# Fitting an antibody to an acidic helix with a greasy patch

The target, a DUF4406 domain-containing protein from Actinomycetes, presents a mostly helical site where carboxylates sit beside alanines, leucines and tyrosines. A binder has to cover the nonpolar surface without burying charges that then have no partner. Ours is an antibody Fv.

Target sequence: MSKRIYIALPHGYTRETSYAAEDALTLLGYEPANPADNGTNDRANLCMLTQCDGVLLMPGWETSPMSTIAVTVAKHLNIPVGTYDQWSALAATGGQR

Starting Fv: VH: QVQLQQSGADLVRPGASVKLSCTASGFTFKDFGMHWVKQRPEQGLEWIGRILALHNLIKYAPKFQDKATLTADTSSNTAYLQLSSLTSEDTAVYYCGRSDRLPSWGQGTTLTVSS VL: DIVMTQSQKLMSTSVGDRVSITCKASQIINNKLAWYQQKPGQSPKPLIYLASDRNTGVPDRFTGSGSGTDFTLTINNVQSDDLADYFCLQYSRATSTFGAGTKLELK

This is the structural model for those sequences.
């Protein structure tokens, strides 16, 4: 099964930039979990995060209170957190490049 | 406003190569993947591949692995589809589109391969 | 690659009818399915994404349903403007795959 990766978006993201992140994860062979689909429903986003196998840190994610909370929760749950380059490198060792 | 301007119609001989272009405006080109799709006359759509310039990630459909080469030039916001060893089966309309749930597609480029 | 099968190549209908166009994936793709409409001489137009979410400006008489492997596009109260080719697309993998298409024409 492909790993499901939660997208930690920056404050002020657009739907378009969130979809670009989804596409990039899909290209690497990951299943994206995009909080933009739940809008401001923090409960739904946290529920989704806890069911993920990883977190993608988008540039500027620190500006988003919800992303900061999600990353904190992920770290406490030992869910891996990484930048796009880190997830890309992991996919390359699996032959995904 | 998102715009994709594709290169004009082309007529080429069998065995040649061609490079089709797709110039983007209205978005940060390097951050979005670019899809390419082929449609032969009165036929269905075939997905060729996708390129994400930011990370130099390229994926091809198996059918096009040895036929197509995708490149991008971030300085000109242009994606390219190169087709090699052209045959009559390469006669088609080729569309570029920005990767998205809501794709913005170009107008298409008609390629005719004729002896 | 995942094969997308649209078993109906041609469907004849009348204005006002309800039409269902099917698409089957060879592997589970969850809800990562899109529907496109294409009229002669035009670029494909996205109708539905995530199996059931309508694109902006798409009338609510277009309904997408299904998950996993079996998907349906339903057009209620067919209008003459709806006569076109319809393609499904899976986007659940690094490679994407179109179905062969279904042509909807007037009886």
């Amino acid at each position: 099964m492909s790993k499901r990766i939660y997208i930690a978006l920056p404050h002020g993201y657009t739907r378009e930039t969130s979809y670009a992140a989804e596409d990039a994860l899909t290209l690497l062979g990951y299943e994206p979990a995009n909080p933009a689909d739940n809008g401001t429903n923090d409960r739904a986003n946290l529920c989704m995060l806890t069911q993920c196998d990883g977190v993608l840190l988008m540039p500027g994610w620190e500006t988003s209170p919800m992303s900061t909370i999600a990353v904190t929760v992920a770290k406490h749950l030992n869910i891996p957190v990484g930048t796009y380059d880190q997830w890309s490198a992991l996919a390359a060792t699996g032959g995904q490049r | 406003q998102v715009q994709l301007q594709q290169s004009g119609a082309d007529l080429v001989r069998p065995g040649a190569s061609v490079k089709l272009s797709c110039t983007a405006s209205g978005f940060t080109f390097k951050d979005f993947g670019m899809h390419w799709v082929k449609q032969r006359p009165e036929q269905g759509l075939e997905w060729i591949g996708r390129i994400l310039a930011l990370h130099n990630l390229i994926k091809y459909a198996p059918k096009f692995q040895d036929k197509a080469t995708l490149t991008a030039d971030t300085s000109s916001n242009t994606a390219y589809l190169q087709l090699s060893s052209l045959t009559s089966e390469d006669t088609a309309v080729y569309y570029c589109g920005r990767s998205d749930r809501l794709p913005s597609w170009g107008q298409g480029t008609t390629l005719t391969v004729s002896s | 690659d995942i094969v997308m099968t649209q078993s109906q190549k041609l469907m004849s209908t009348s204005v006002g009818d309800r039409v269902s166009i099917t698409c089957k994936a060879s592997q589970i793709i969850n809800n990562k399915l899109a529907w496109y409409q294409q009229k002669p001489g035009q670029s494909p137009k996205p109708l539905i994404y995530l199996a059931s979410d309508r694109n902006t400006g798409v009338p609510d008489r277009f309904t997408g349903s299904g998950s996993g492997t079996d998907f349906t596009l339903t057009i209620n109260n067919v209008q003459s403007d709806d006569l076109a080719d319809y393609f499904c697309l899976q986007y659940s993998r690094a490679t994407s795959t179109f179905g062969a298409g279904t042509k909807l024409e007037l009886k």

Nothing here is measured: the structures are predicted, and a computed assessment of the interface decides each outcome.

Binder residues carry H: or L: for the heavy or light chain, target residues have no prefix, and numbering is sequential along each chain. Each variant is made from and compared with the baseline, the best design so far.

## L:A94I

With L:A94I introduced, predicted affinity falls. The alanine in CDR-L3 rests against L27, whereas isoleucine meets G29 instead. The larger, branched side chain apparently fits poorly beside the leucine.

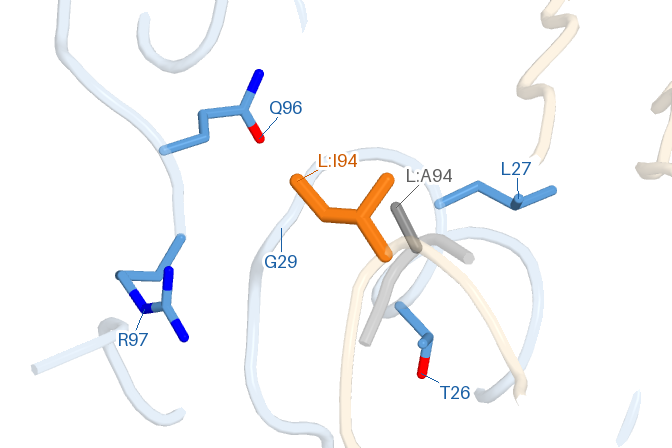
L:A94I near T26, L27 and G29, with the old side chain gray, the new one orange and target residues blue. Throughout, dashed lines are the polar contacts of just the one model drawn; the text follows the consensus of the predictions, so the two can differ.

## H:F32W/H:R101Y

Set against the baseline, H:F32W/H:R101Y is predicted to be a far weaker binder. Tryptophan keeps the phenylalanine's contacts with E16 and A20 but loses T17. In CDR-H3, tyrosine still lies against Y19, but the arginine's hydrogen bond to it and salt bridges to E22 and D37 are gone. New light-chain salt bridges to E22 and R15 evidently do not compensate.

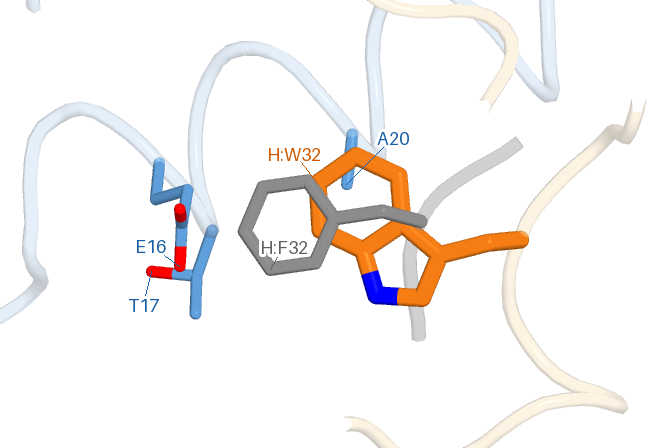
H:F32W beside E16, T17 and A20.

## H:H55Y/H:P103D

The H:H55Y/H:P103D mutant shows sharply diminished binding in the model. H:H55 in CDR-H2 sits against Y84, while H:P103 has no stable contact. The variant yields no reliable pose, so we cannot tell whether the larger ring or the new charge is responsible.

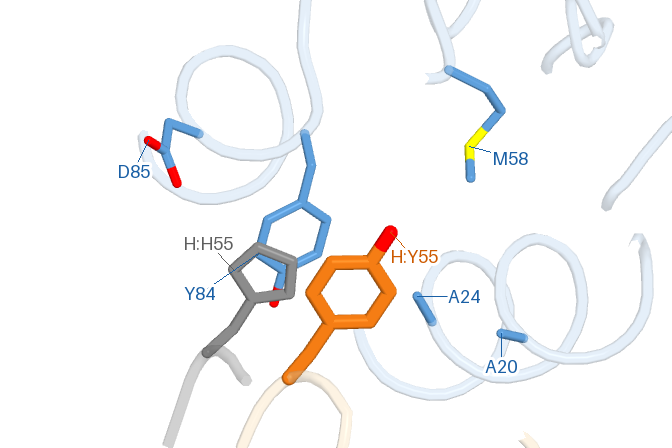
H:H55Y near A24, Y84 and D85.

## H:K59W

Swapping in H:K59W is expected to leave a much weaker binder. The lysine in CDR-H2 leans on L27, and with tryptophan the model cannot place the complex confidently. A rigid indole may be too bulky where a flexible chain fits.

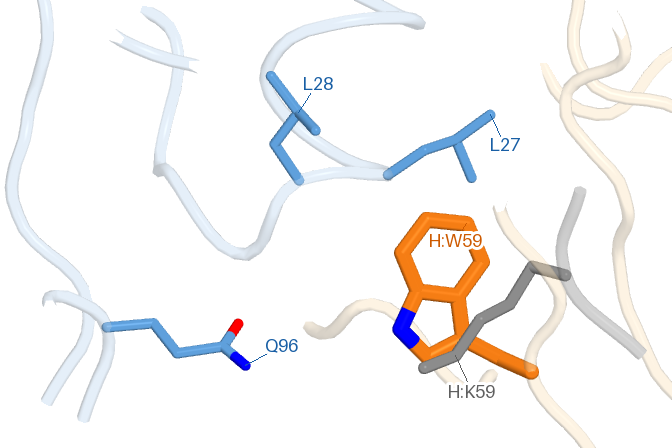
H:K59W near L27 and L28.

## H:L57S/L:S92H

Carrying H:L57S/L:S92H, the binder is predicted to bind far worse. H:L57 covers L27, L28 and Y84, but serine only grazes Y84. The light-chain histidine loses the serine's faint touch on T26, the pose shifts, and H:K59 leaves L27. Lost hydrophobic cover is a plausible cause, though the pair is not separated.

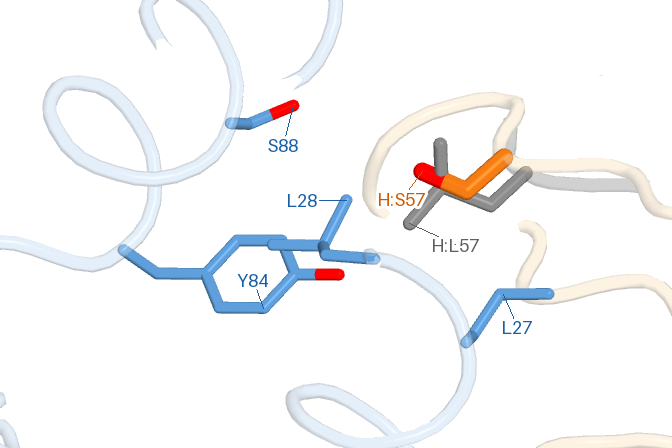
H:L57S among L27, L28 and Y84.

## H:S99T/L:Y49H

In the modelled complex, H:S99T/L:Y49H is expected to bind about as favorably as the baseline. Threonine retains a hydroxyl and the hydrogen bond to D23, and neither residue at framework position L:49 makes a lasting contact. The pair seems tolerated but is not kept.

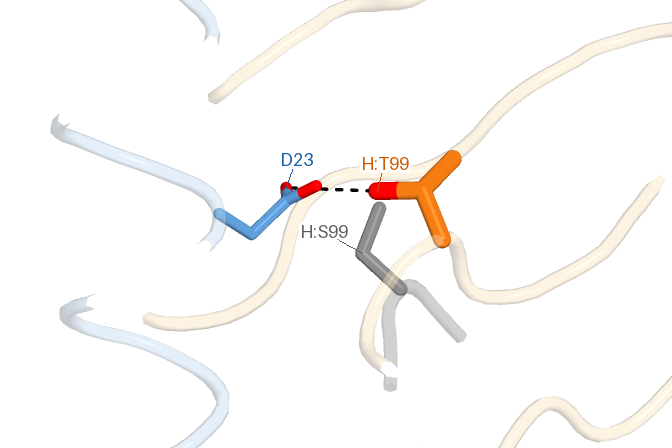
H:S99T beside D23.

## H:F32S/H:R50Y

With H:F32S/H:R50Y introduced, computed affinity drops steeply. Serine removes the ring covering E16, T17 and A20, while tyrosine replaces an arginine that pairs with D23 and lies along L27. No dependable pose emerges, and either loss could be the reason.

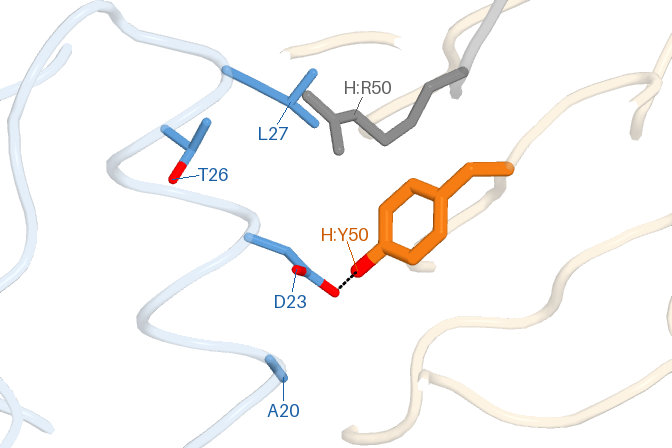
H:R50Y near D23, T26 and L27.

## H:D100I

The H:D100I variant is a stronger predicted binder than the baseline. The aspartate in CDR-H3 only brushes Y19, and isoleucine has no consistent contact, so the benefit looks indirect. The H:G33 backbone now hydrogen-bonds to D23, H:R101 settles against E22 and H:L102 against E16, although H:R50 loses its salt bridge to D23.

Removing an unpaired negative charge near an acidic helix may let the loops seat better. H:D100I joins the baseline.

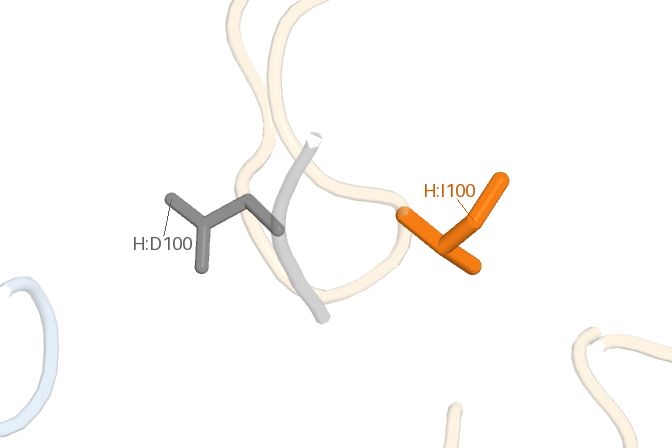
H:D100I, with the old binder overlaid on the new pose and no target residue close enough to draw.

## L:L50F

Mutant L:L50F has diminished predicted binding. The leucine in CDR-L2 skims D37, and phenylalanine finds no stable partner in this background. H:R50 regains its salt bridge to D23, so the contacts do not readily explain the decline.

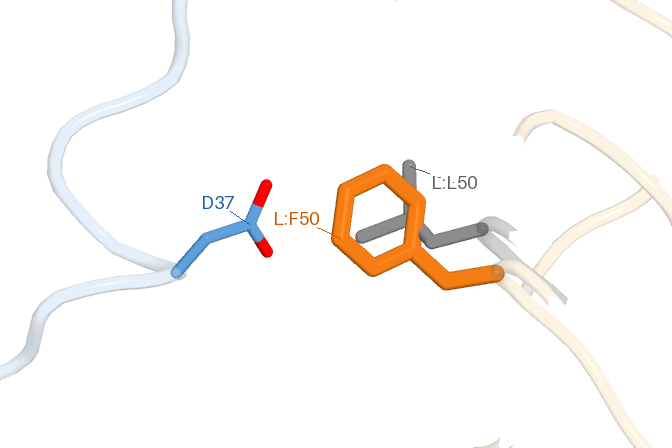
L:L50F near D37.

## H:F29V/L:L50F

Swapping in H:F29V/L:L50F should leave an equally good binder, according to the model. Neither new residue holds a target contact, and the H:R50 salt bridge returns again. Valine in CDR-H1 seems to offset the cost of L:L50F, by a route the contacts do not reveal. The baseline stays.

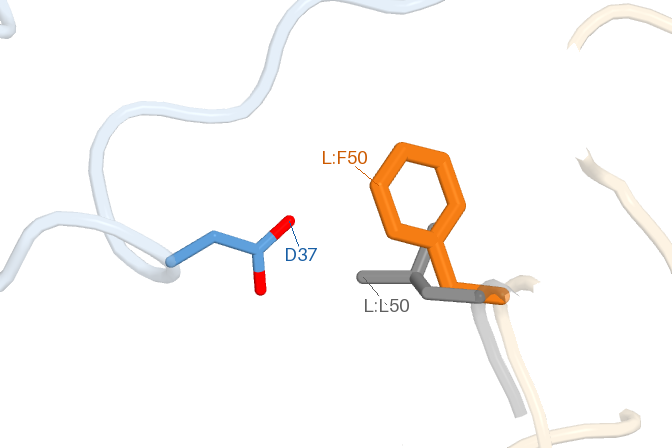
L:L50F near D37, in the variant that also carries H:F29V.

## H:L52D/L:S92Y

Carrying H:L52D/L:S92Y, the binder does far worse than the baseline in predicted binding. H:L52 covers A24 and L27, while aspartate keeps only L27 and puts a charge on nonpolar surface near D23, which is probably costly. The light-chain tyrosine merely brushes M1, T26 and E31. Contacts rearrange elsewhere too, with H:G33 losing D23 and H:R98 its salt bridge to E16.

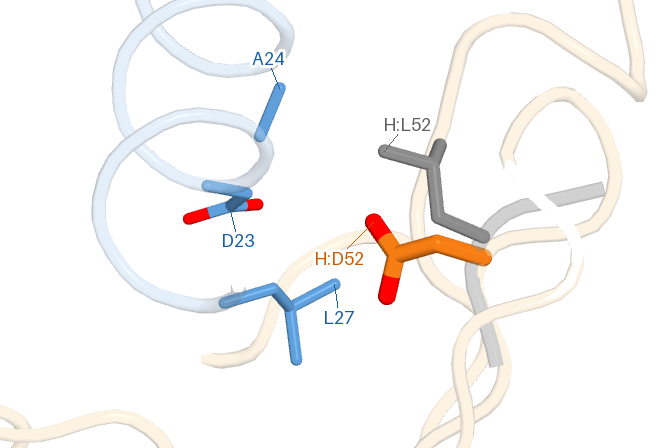
H:L52D beside D23, A24 and L27.

## H:F32W/H:L57I

In the modelled complex, H:F32W/H:L57I is predicted to bind less favorably than the baseline. Tryptophan adds Y19 to the contacts with E16 and A20. Isoleucine keeps L28 but loses L27, as does L:A94. Uncovering L27 may outweigh the gains, which include a hydrogen bond from H:H55 to D85.

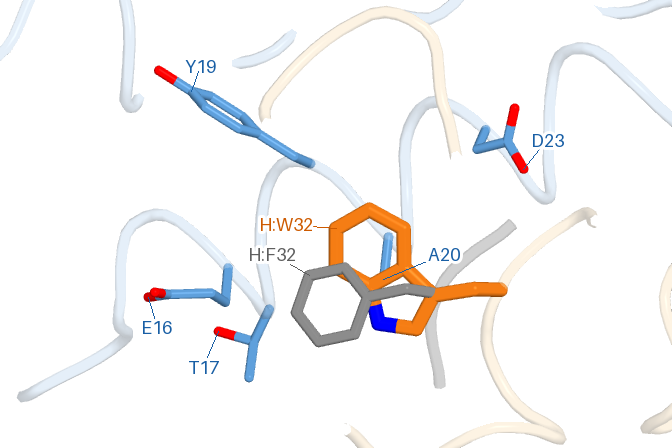
H:F32W near E16, Y19 and A20.

## H:K59I/L:Y91L

With H:K59I/L:Y91L introduced, predicted affinity falls a long way. Isoleucine makes fuller contact with L27 than the lysine does, and L:91 only grazes T26 with either side chain. These contacts do not explain the loss, but more packing on L27 is evidently no guarantee of improvement.

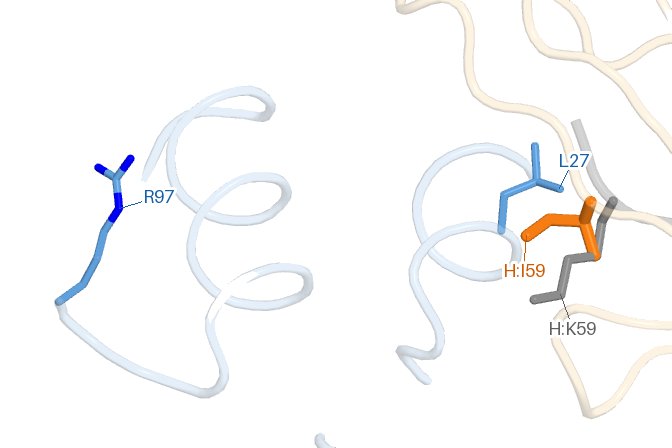
H:K59I near L27 and R97.

## H:P103E/L:L50F

Set against the baseline, H:P103E/L:L50F is predicted to be a stronger binder. Glutamate reaches Y19, which the proline did not, and L:F50 now rests against D37. H:H35 and H:R50 engage D23 and H:F32 regains T17, while the H:G33 hydrogen bond, the H:R98 salt bridge and H:L57's contact with L28 disappear.

Since L:L50F alone is unfavorable, the gain appears to need H:P103E, by itself or in combination. Replacing proline may free CDR-H3 to adjust. Both mutations carry forward.

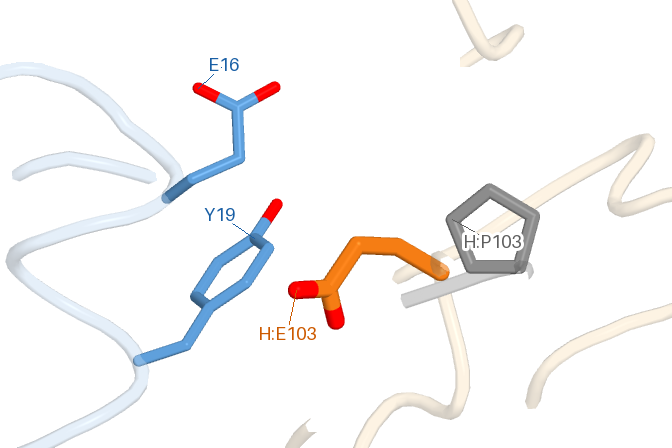
H:P103E beside E16 and Y19.

## H:F29V/L:N55D

The H:F29V/L:N55D mutant shows enhanced binding in the model. Where the asparagine in CDR-L2 had no steady partner, aspartate forms a salt bridge with R15, which L:Y49 releases. H:I100 also packs against D23.

The charge pair is an appealing explanation, but H:V29, though still out of contact, seemed to help earlier and may contribute. Both enter the baseline.

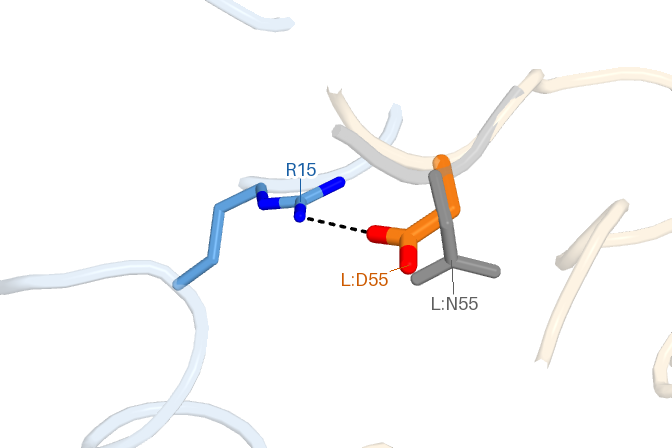
L:N55D beside R15.

## H:E103P/L:S96L

Swapping in H:E103P/L:S96L leaves a much weaker predicted binder. The restored proline touches Y19 but loses the glutamate's contact with E16. L:96 stays off the target, and L:N30 no longer packs against E31. This fits a useful role for H:E103, although the leucine could also be disruptive.

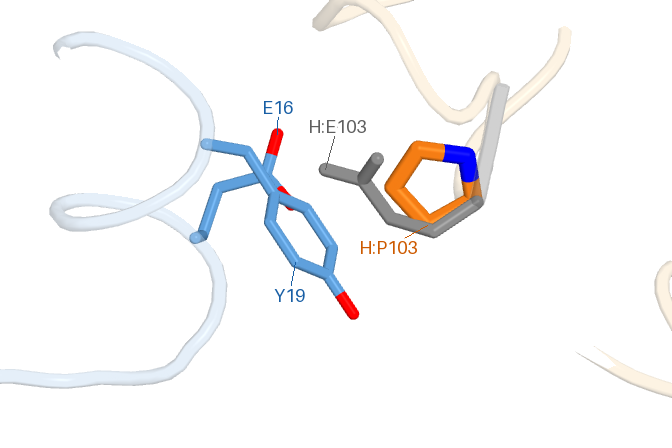
H:E103P beside E16 and Y19.

## H:F32M/H:R101Y

Carrying H:F32M/H:R101Y, the binder is expected to bind worse than the baseline. Methionine keeps E16 but misses T17 and A20. Tyrosine again holds Y19 while forfeiting the salt bridges to E22 and D37, and hydrogen bonds to D23 and T26 vanish elsewhere. Both variants containing H:R101Y lose ground, but both also alter H:F32, so the blame cannot be assigned.

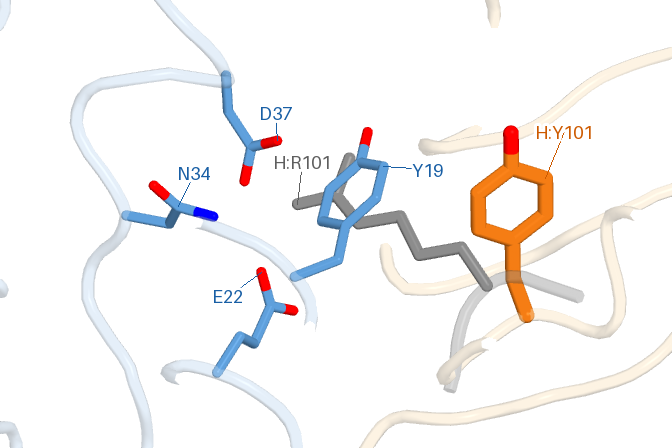
H:R101Y among Y19, E22, N34 and D37.

## What this target wants

The best design carries H:F29V/H:D100I/H:P103E/L:L50F/L:N55D. Its modelled interface is confident, and it is predicted to bind far better than the starting Fv.

Final Fv: VH: QVQLQQSGADLVRPGASVKLSCTASGFTVKDFGMHWVKQRPEQGLEWIGRILALHNLIKYAPKFQDKATLTADTSSNTAYLQLSSLTSEDTAVYYCGRSIRLESWGQGTTLTVSS VL: DIVMTQSQKLMSTSVGDRVSITCKASQIINNKLAWYQQKPGQSPKPLIYFASDRDTGVPDRFTGSGSGTDFTLTINNVQSDDLADYFCLQYSRATSTFGAGTKLELK

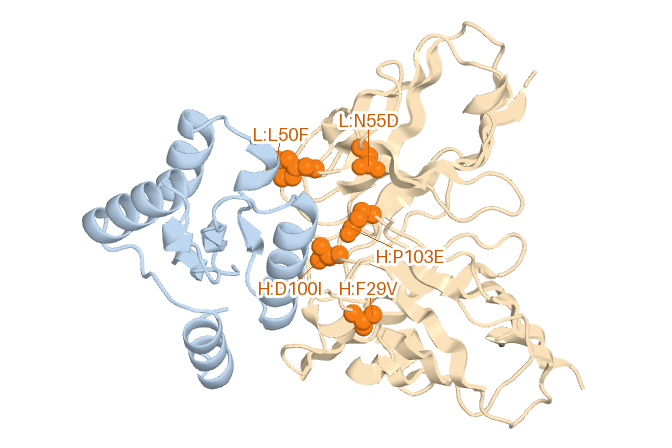
The final complex, with the target pale blue, the binder pale orange and side chains that differ from the start as orange spheres.

The predictions favor charges that have partners: H:R101 with E22 and D37, H:R50 with D23, and L:D55 with R15. D23 also takes hydrogen bonds from H:H35 and the H:I100 backbone. At H:100, isoleucine is preferred to aspartate, the only gain traced to a single mutation.

They also favor closely fitted packing: phenylalanine at H:32 over E16, T17 and A20, leucines at H:52 and H:57 around L27, and histidine at H:55 against Y84. Glutamate at H:103 lies along E16 and Y19, and L:F50 rests on D37 in its company.

The predictions argue against extra bulk at H:59 or L:94. More tentatively, since these mutations come in pairs, they argue against making the CDR-H2 leucines polar or trading the interface arginines for tyrosine. Judge each mutation in context, because L:L50F is unfavorable alone yet belongs to the best predicted design.